Designing a minibinder against EpsH

The target is the bacterial putative glycosyltransferase EpsH.

Target sequence: MNTLSVVIPVLDEVDHIGECLNLLLDQGNYIDRIVVVDNGSTDGTLDLVETLCEVNDKVQLVHEPNRGVVHARNTGFDLVQSSIIGRIDADTRVRPGWARSIIEFFGEHSTVAAAGGRTYLYESPWARPLAWQHARAEQRDPSVRSALAVSGNNFAIRASAWHQVRDVVSDKTCVHEDIDLCLSLVGQKLPLALNGRMKAAVSGRRSATSPVKYVNYAIAGYRSYKEHGLASAKLARIVAMDWLLHTLRWPISRMFSAVPSRALPVDDRALSDERMREAA

Starting binder sequence: FDFDFDFRRDMYQFFLLKAQAKSLDDLDDLTEEQREWRKDIKKQVKDFDGSMFFNSFSFFFHFFFFF

Co-folded model of the target and the binder:
Amino acid sequence: MNTLSVVIPVLDEVDHIGECLNLLLDQGNYIDRIVVVDNGSTDGTLDLVETLCEVNDKVQLVHEPNRGVVHARNTGFDLVQSSIIGRIDADTRVRPGWARSIIEFFGEHSTVAAAGGRTYLYESPWARPLAWQHARAEQRDPSVRSALAVSGNNFAIRASAWHQVRDVVSDKTCVHEDIDLCLSLVGQKLPLALNGRMKAAVSGRRSATSPVKYVNYAIAGYRSYKEHGLASAKLARIVAMDWLLHTLRWPISRMFSAVPSRALPVDDRALSDERMREAA
Amino acid sequence: FDFDFDFRRDMYQFFLLKAQAKSLDDLDDLTEEQREWRKDIKKQVKDFDGSMFFNSFSFFFHFFFFF
Repeated sequence: MNTLSVVIPVLDEVDHIGECLNLLLDQGNYIDRIVVVDNGSTDGTLDLVETLCEVNDKVQLVHEPNRGVVHARNTGFDLVQSSIIGRIDADTRVRPGWARSIIEFFGEHSTVAAAGGRTYLYESPWARPLAWQHARAEQRDPSVRSALAVSGNNFAIRASAWHQVRDVVSDKTCVHEDIDLCLSLVGQKLPLALNGRMKAAVSGRRSATSPVKYVNYAIAGYRSYKEHGLASAKLARIVAMDWLLHTLRWPISRMFSAVPSRALPVDDRALSDERMREAA
Repeated sequence: FDFDFDFRRDMYQFFLLKAQAKSLDDLDDLTEEQREWRKDIKKQVKDFDGSMFFNSFSFFFHFFFFF
């Protein structure tokens, strides 16, 4: 029987980590341990996490002094004793049934090494359009697909698959660690899938990042494929298009990011309660 | 994800699918499970190719440039 532990790299997320952890704790006995990996926080993040550790035996705090999300991920993944490793970011808000769907998925698909989930937005003017599109897609085909959406903020992997690729994943901070991990799994002939029942919301804050600062993020995507010998002119054009779309959406995202985020968490919780009742 | 608010994810999913197909094509002998996996991946690559661009750009234009 599969067991699940969750790894959360964190750096200066005092405004988000509390709700993230509370939603994971609401998953109940489907999660054995929650490993929070601090990558050098200097705000109130650590105080808040330590408070939760004192009253919740499932929550474990560890420190990774080497700055970089890849280092924090590796430290957390290496500590997991469960058969399945879940990975989310500190601003990820898992939906009801998230953990159960992971355990059921890996039980139903014994050959799949890793799965990405369906991702929604909060703190974004694009949240409602995205939710509408997901509802349309779910009506047409709610089933699991055999291919992966690359998303480190809503991801699960067999511990055995992690150990198989552990020595070949890149520790470079100039690549996207989630893309690199998926390409390393592909290089080892390990199947990847999408689990449509594995639903989470993430902050839309990257949409508010200026186009100038976003360039490094976009280039890191290209570099991740180049390191695996998979760069191409088509990929380069797609990376450029990603930057262009970000730039076109940026004025709206910037205006919306001035709105306080507190109102959105209440709405997300009420929706989650309703869906849990409907599933029962 | 097939919506363009995460266009990067949609595009990288397409390239990840292509990488998986190439990985399986490099094997001389496939198990029956690997053969089924390759068939499904290649079907998804075909389905994503044109519709990924069209759906993402059509929704973006429709929502933000025509409304």

Every structure and effect on binding described here is a prediction model's informed guess, and none has been measured.

What do Ser23→Ile and Ile41→Val do to the starting binder? This variant scores far above the start, which could not be reliably placed on the target. In the binder's first helix, Ile23 meets target Leu183, Val186 and Leu230, while Val41 in the second helix touches target Ala147. A hydrophobic patch plausibly suits isoleucine better than small, polar serine, though either substitution could contribute. The variant becomes the parent, the design on which further substitutions are made.

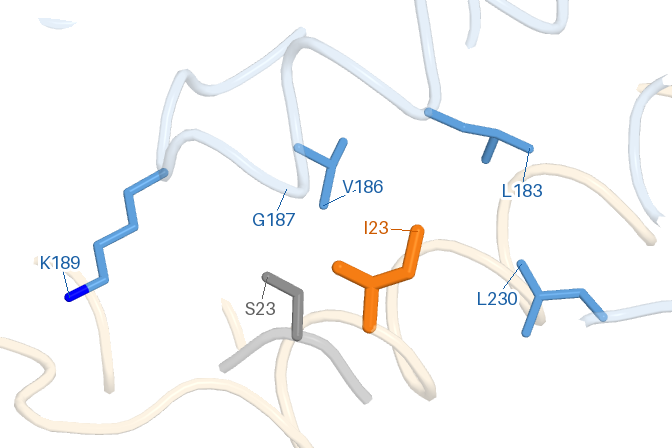
Ser23→Ile, with the old side chain in gray, the new one in orange, and target residues including Leu183, Val186 and Leu230 in blue. Dashes in these pictures mark polar contacts in a single prediction; the text follows the consensus of the predictions, so the two can differ.

How does the parent respond to Phe15→Ile and Leu27→Lys? The modelled interface deteriorates, so the pair is dropped. Ile15 keeps phenylalanine's target partners, Tyr225, Leu235 and Ile238. Leu27 rested against target Gly187 and Lys189; lysine hydrogen-bonds to the former's backbone and stays beside the latter. Neighboring positive charges may be unfavorable, but the binder also shifts, obscuring the cause.

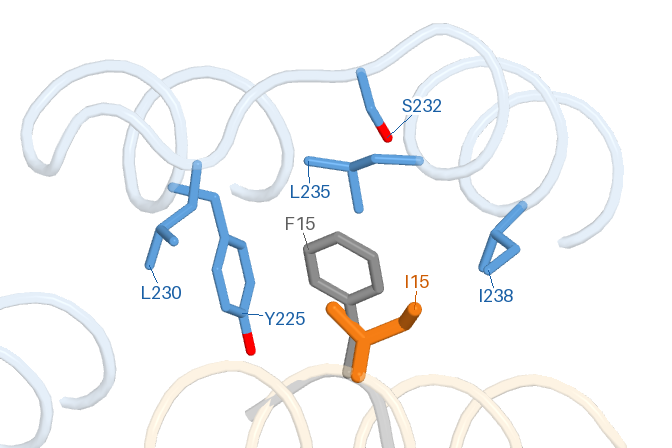
Phe15→Ile beside target Tyr225, Leu235 and Ile238.

What if Phe15→Ile comes with Leu16→Phe? This pair is predicted to be beneficial and enters the parent. Ile15 again keeps the same partners. Leu16 touched target Ala149, Leu183 and Tyr225, whereas Phe16, in a shifted pose, reaches Ala147, Val150, Cys182, Leu183 and Leu192. The larger ring probably fills this hydrophobic site more fully, although it is not tested alone.

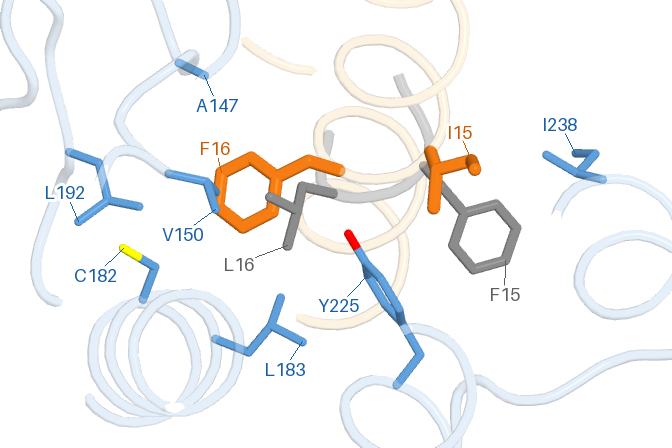
Leu16→Phe and Phe15→Ile among target Val150, Cys182, Leu183, Leu192, Tyr225 and Ile238.

What follows from Arg8→Val and Gln13→Glu? The variant scores above the parent and replaces it. Arg8 formed a salt bridge with target Asp242 but also lay near positively charged Arg249. Valine sits against target Asp242 and Leu245, perhaps gaining more from packing and relief of repulsion than it loses with the bridge. Binder position 13 moves from target Leu148 to Ala149 as the pose adjusts, and the two contributions cannot be separated.

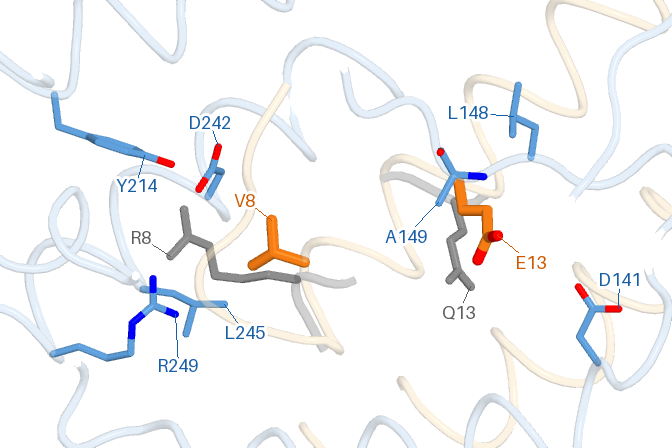
Arg8→Val and Gln13→Glu with target Leu148, Ala149, Asp242, Leu245 and Arg249.

How do Phe1→Met and Met11→Asn fare? They are predicted to be neutral, and the parent stays. Phe1 had no stable partner, while Met1 finds target Ile179. Asn11 keeps methionine's contact with target Ile238 but loses Met241, so a gain and a loss may cancel.

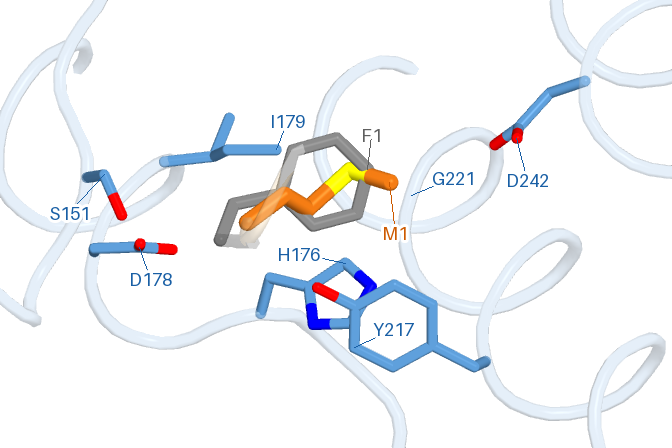
Phe1→Met near target His176, Ile179 and Tyr217.

What about Tyr12→Phe with Phe14→Tyr? The variant scores about level with the parent and is set aside. Without its hydroxyl, binder residue 12 loses a hydrogen bond to target Asp242 and contact with Val239, yet the ring still lies against Ile238 and Asp242. Either ring at binder position 14 touches target Lys234. The hydrogen bond appears dispensable.

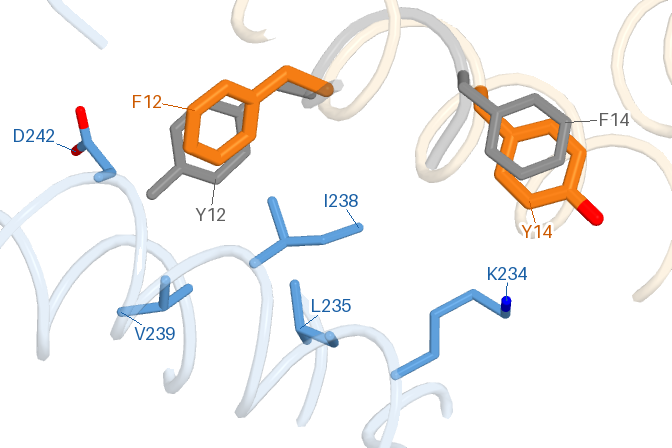
Tyr12→Phe and Phe14→Tyr alongside target Lys234, Ile238, Val239 and Asp242.

What happens with Phe1→Gln and Tyr12→Asp? The pair is predicted to be deleterious and is discarded. Neither residue at position 1 engages the target steadily. Asp12 only grazes target Tyr225, giving up tyrosine's contacts with Ile238, Val239 and Asp242, and the binder shifts. Losing the ring is a likely cause, perhaps compounded by bringing a negative charge toward target Asp242.

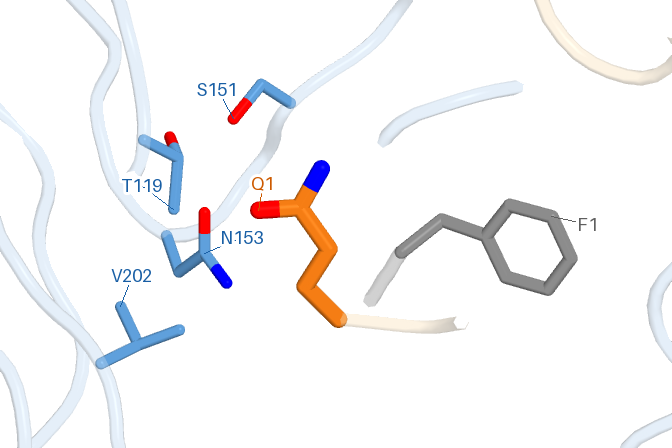
Phe1→Gln, with the old binder overlaid on the new pose, near target Thr119, Ser151, Asn153 and Val202.

Where do Asp28→Glu and Phe48→Leu lead? The modelled interface is essentially unchanged, and neither is kept. Binder residue 28 hydrogen-bonds to target Lys189 through its backbone, which either acid can supply. Residue 48 makes no lasting target contact in either form.

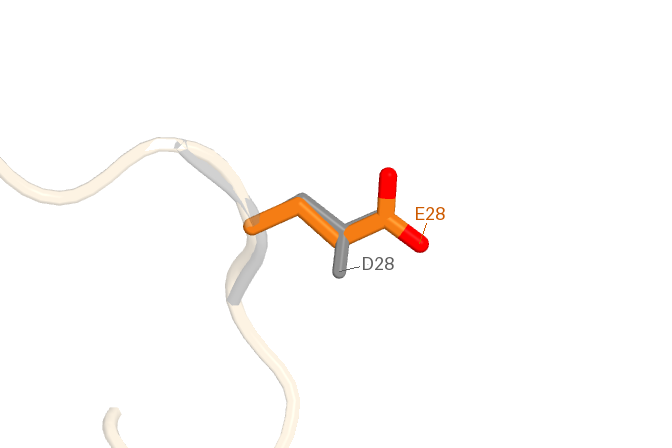
Asp28→Glu, with no target residue near enough to draw.

And Glu13→Phe together with Phe48→Leu? This variant scores below the parent, which is retained. Glu13 lay against target Ala149, but phenylalanine merely brushes Leu148. Binder Ile15 also loses target Lys234, and binder Asp29 its backbone hydrogen bond to target Lys189. Since Leu48 remains unengaged and was tolerated in the previous pair, a poorly fitting ring at position 13 is the likelier explanation.

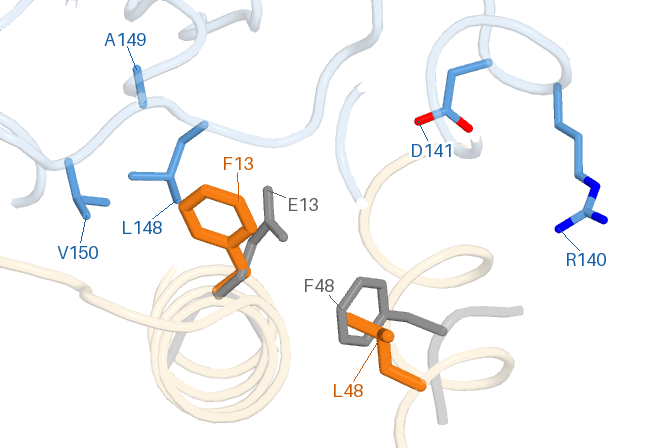
Glu13→Phe and Phe48→Leu, shown with target Leu148, Ala149 and Val150.

What is the effect of Phe1→Val and Asp6→Arg? The prediction is neutral, leaving the parent in place. Position 1 still has no steady partner. Arg6 keeps aspartate's contact with target Gln133, but loses the hydrogen bond to His134 and approaches positively charged Arg140. Tolerance of this charge reversal suggests that these polar interactions count for little.

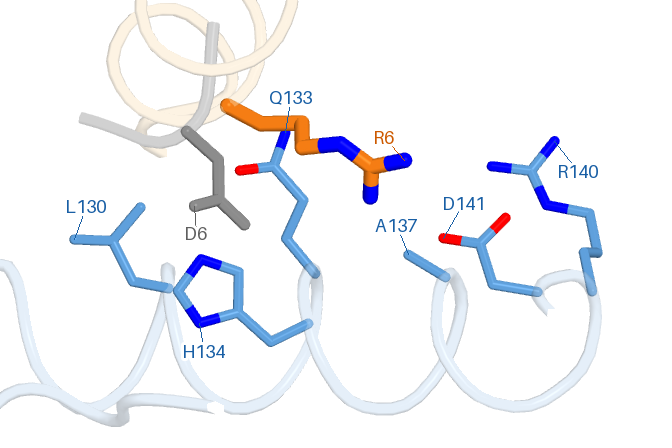
Asp6→Arg next to target Gln133, His134 and Arg140.

How does a variant with Phe3→Val and Tyr12→Pro compare? It scores far below the parent and is abandoned. Val3 gains a backbone hydrogen bond to target Gln133, where Phe3 had no stable contact. Pro12 only skims target Tyr214, Tyr217 and Asp242, and in the altered pose binder Met11 leaves target Ile238 and Met241. Proline removes the aromatic ring and, lacking a backbone amide hydrogen, may also distort the first helix.

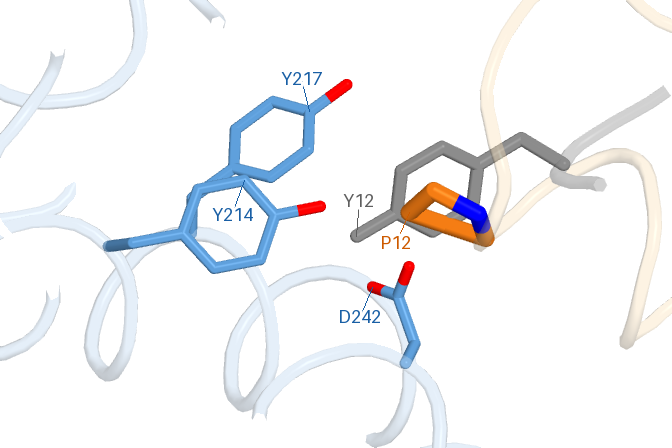
Tyr12→Pro, with the old binder superimposed on the new pose, beside target Tyr214, Tyr217 and Asp242.

What comes of Phe1→Tyr and Asp40→Asn? The variant scores much like the parent and is not carried forward. Tyr1, like phenylalanine, finds no consistent partner. Asn40 loses aspartate's hydrogen bond to target Ser146, apparently at little cost.

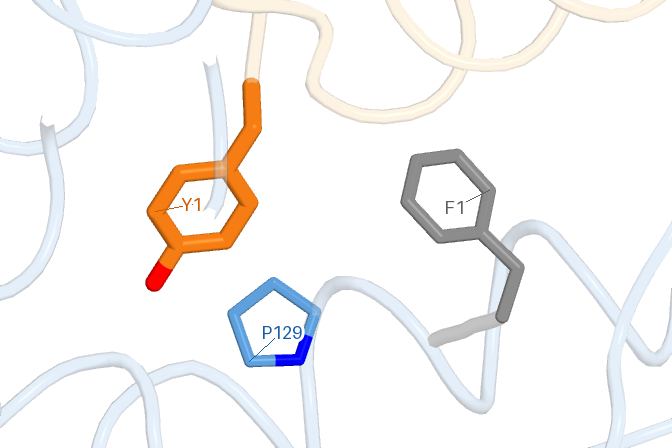
Phe1→Tyr near target Pro129, with the old binder overlaid on the new pose.

How do Phe5→Leu and Ile23→Val affect the design? Together they are predicted to be neutral, so the parent stands. Binder residue 5 trades target Trp126, Leu130 and Arg249 for Pro129. Val23 retains target Val186 but no longer reaches Leu183 or Leu230. New contacts elsewhere, including binder Val41 with target Ala147, may compensate for the smaller side chains.

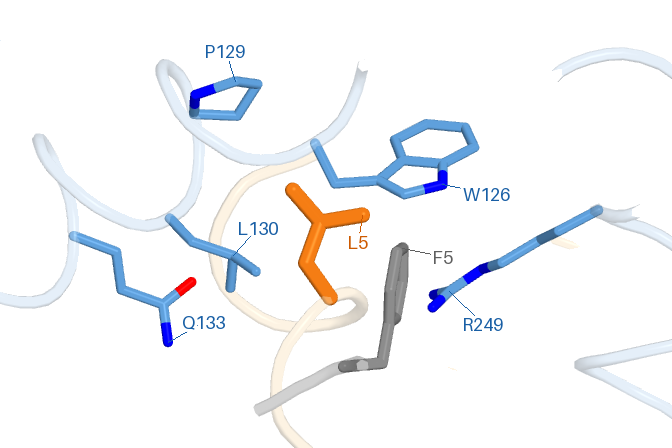
Phe5→Leu, with the old binder laid over the new pose, among target Trp126, Pro129, Leu130 and Arg249.

What do Ala19→Leu and Asp40→Gly bring? The modelled interface deteriorates sharply, and both are rejected. Leu19 adds target Leu230 to alanine's contact with Tyr225, but the binder moves: its Ile15 loses target Tyr225 and Lys234, and its Phe16 loses target Cys182. Gly40 forfeits the bond to target Ser146, a loss already tolerated with asparagine. Crowding by leucine or loosening of the second helix by glycine therefore seems more plausible.

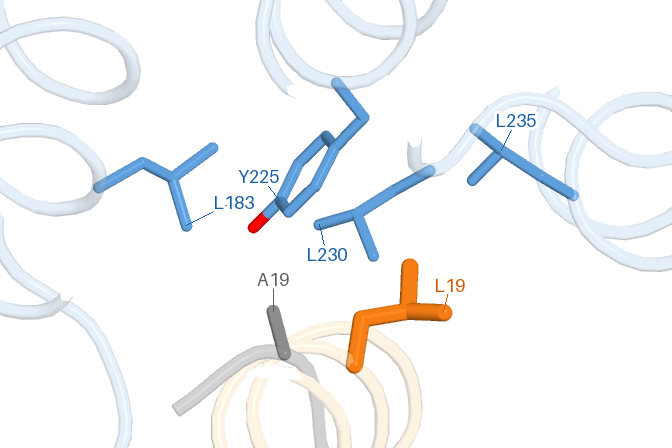
Ala19→Leu amid target Leu183, Tyr225, Leu230 and Leu235.

What results from Asp2→Tyr and Val41→Asp? The pair is predicted to be strongly deleterious and is not adopted. The binder can no longer be placed reliably. In the parent, Asp2 had no stable partner and Val41 only grazed target Ser146, so contacts do not explain the loss. A charge at position 41 might disturb the binder's own packing, but that is conjecture.

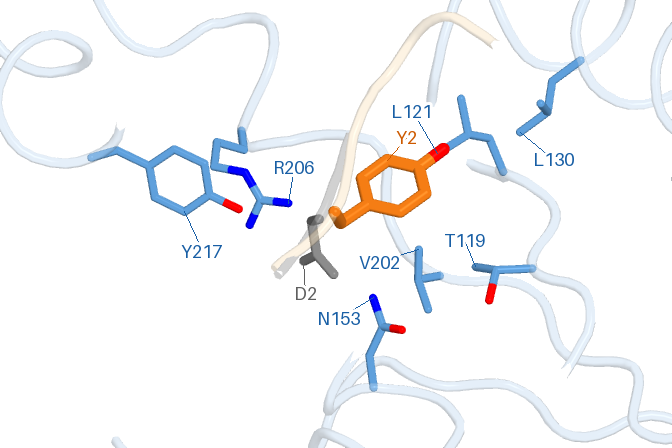
Asp2→Tyr with target Leu121, Leu130, Arg206 and Tyr217.

Which design is best overall? It carries Arg8→Val, Gln13→Glu, Phe15→Ile, Leu16→Phe, Ser23→Ile and Ile41→Val. It scores far above the start and has a confidently predicted interface.

Final binder sequence: FDFDFDFVRDMYEFIFLKAQAKILDDLDDLTEEQREWRKDVKKQVKDFDGSMFFNSFSFFFHFFFFF

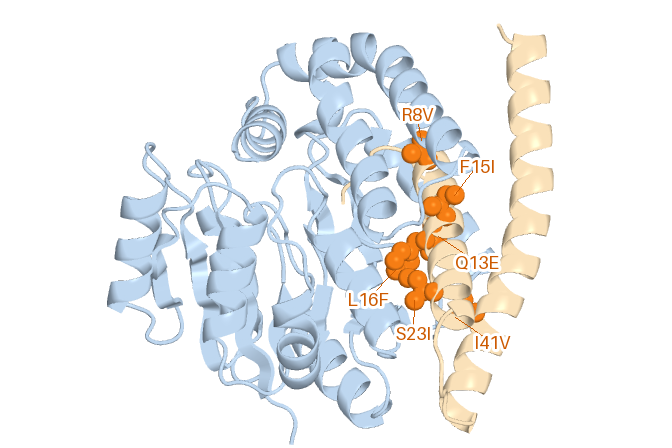
The final complex, with the target in pale blue, the binder in pale orange and side chains that differ from the start as orange spheres.

What does EpsH want from a binder? The predictions favor a helix with a hydrophobic face. Binder Val8, Met11, an aromatic residue at 12 and Ile15 line the target helix bearing Ile238, Asp242 and Leu245. Binder Phe16 occupies the site around target Val150, Leu183 and Leu192, and a branched hydrophobic residue at 23 covers target Val186. From the second helix, binder Trp37 lies against target Val186 and Lys189 to Pro191, and binder Gln44 hydrogen-bonds to the target's Arg145 to Ala147 loop, though neither position is varied.

The predictions also favor keeping binder Glu13, a small residue at 19 and a nonpolar one at 41, while the hydrogen bonds from side chains 6, 12 and 40 seem optional. Because the substitutions come in pairs, the warnings are inferences: avoid aspartate or proline at 12, phenylalanine at 13, bulk at 19, lysine at 27, glycine at 40 and aspartate at 41.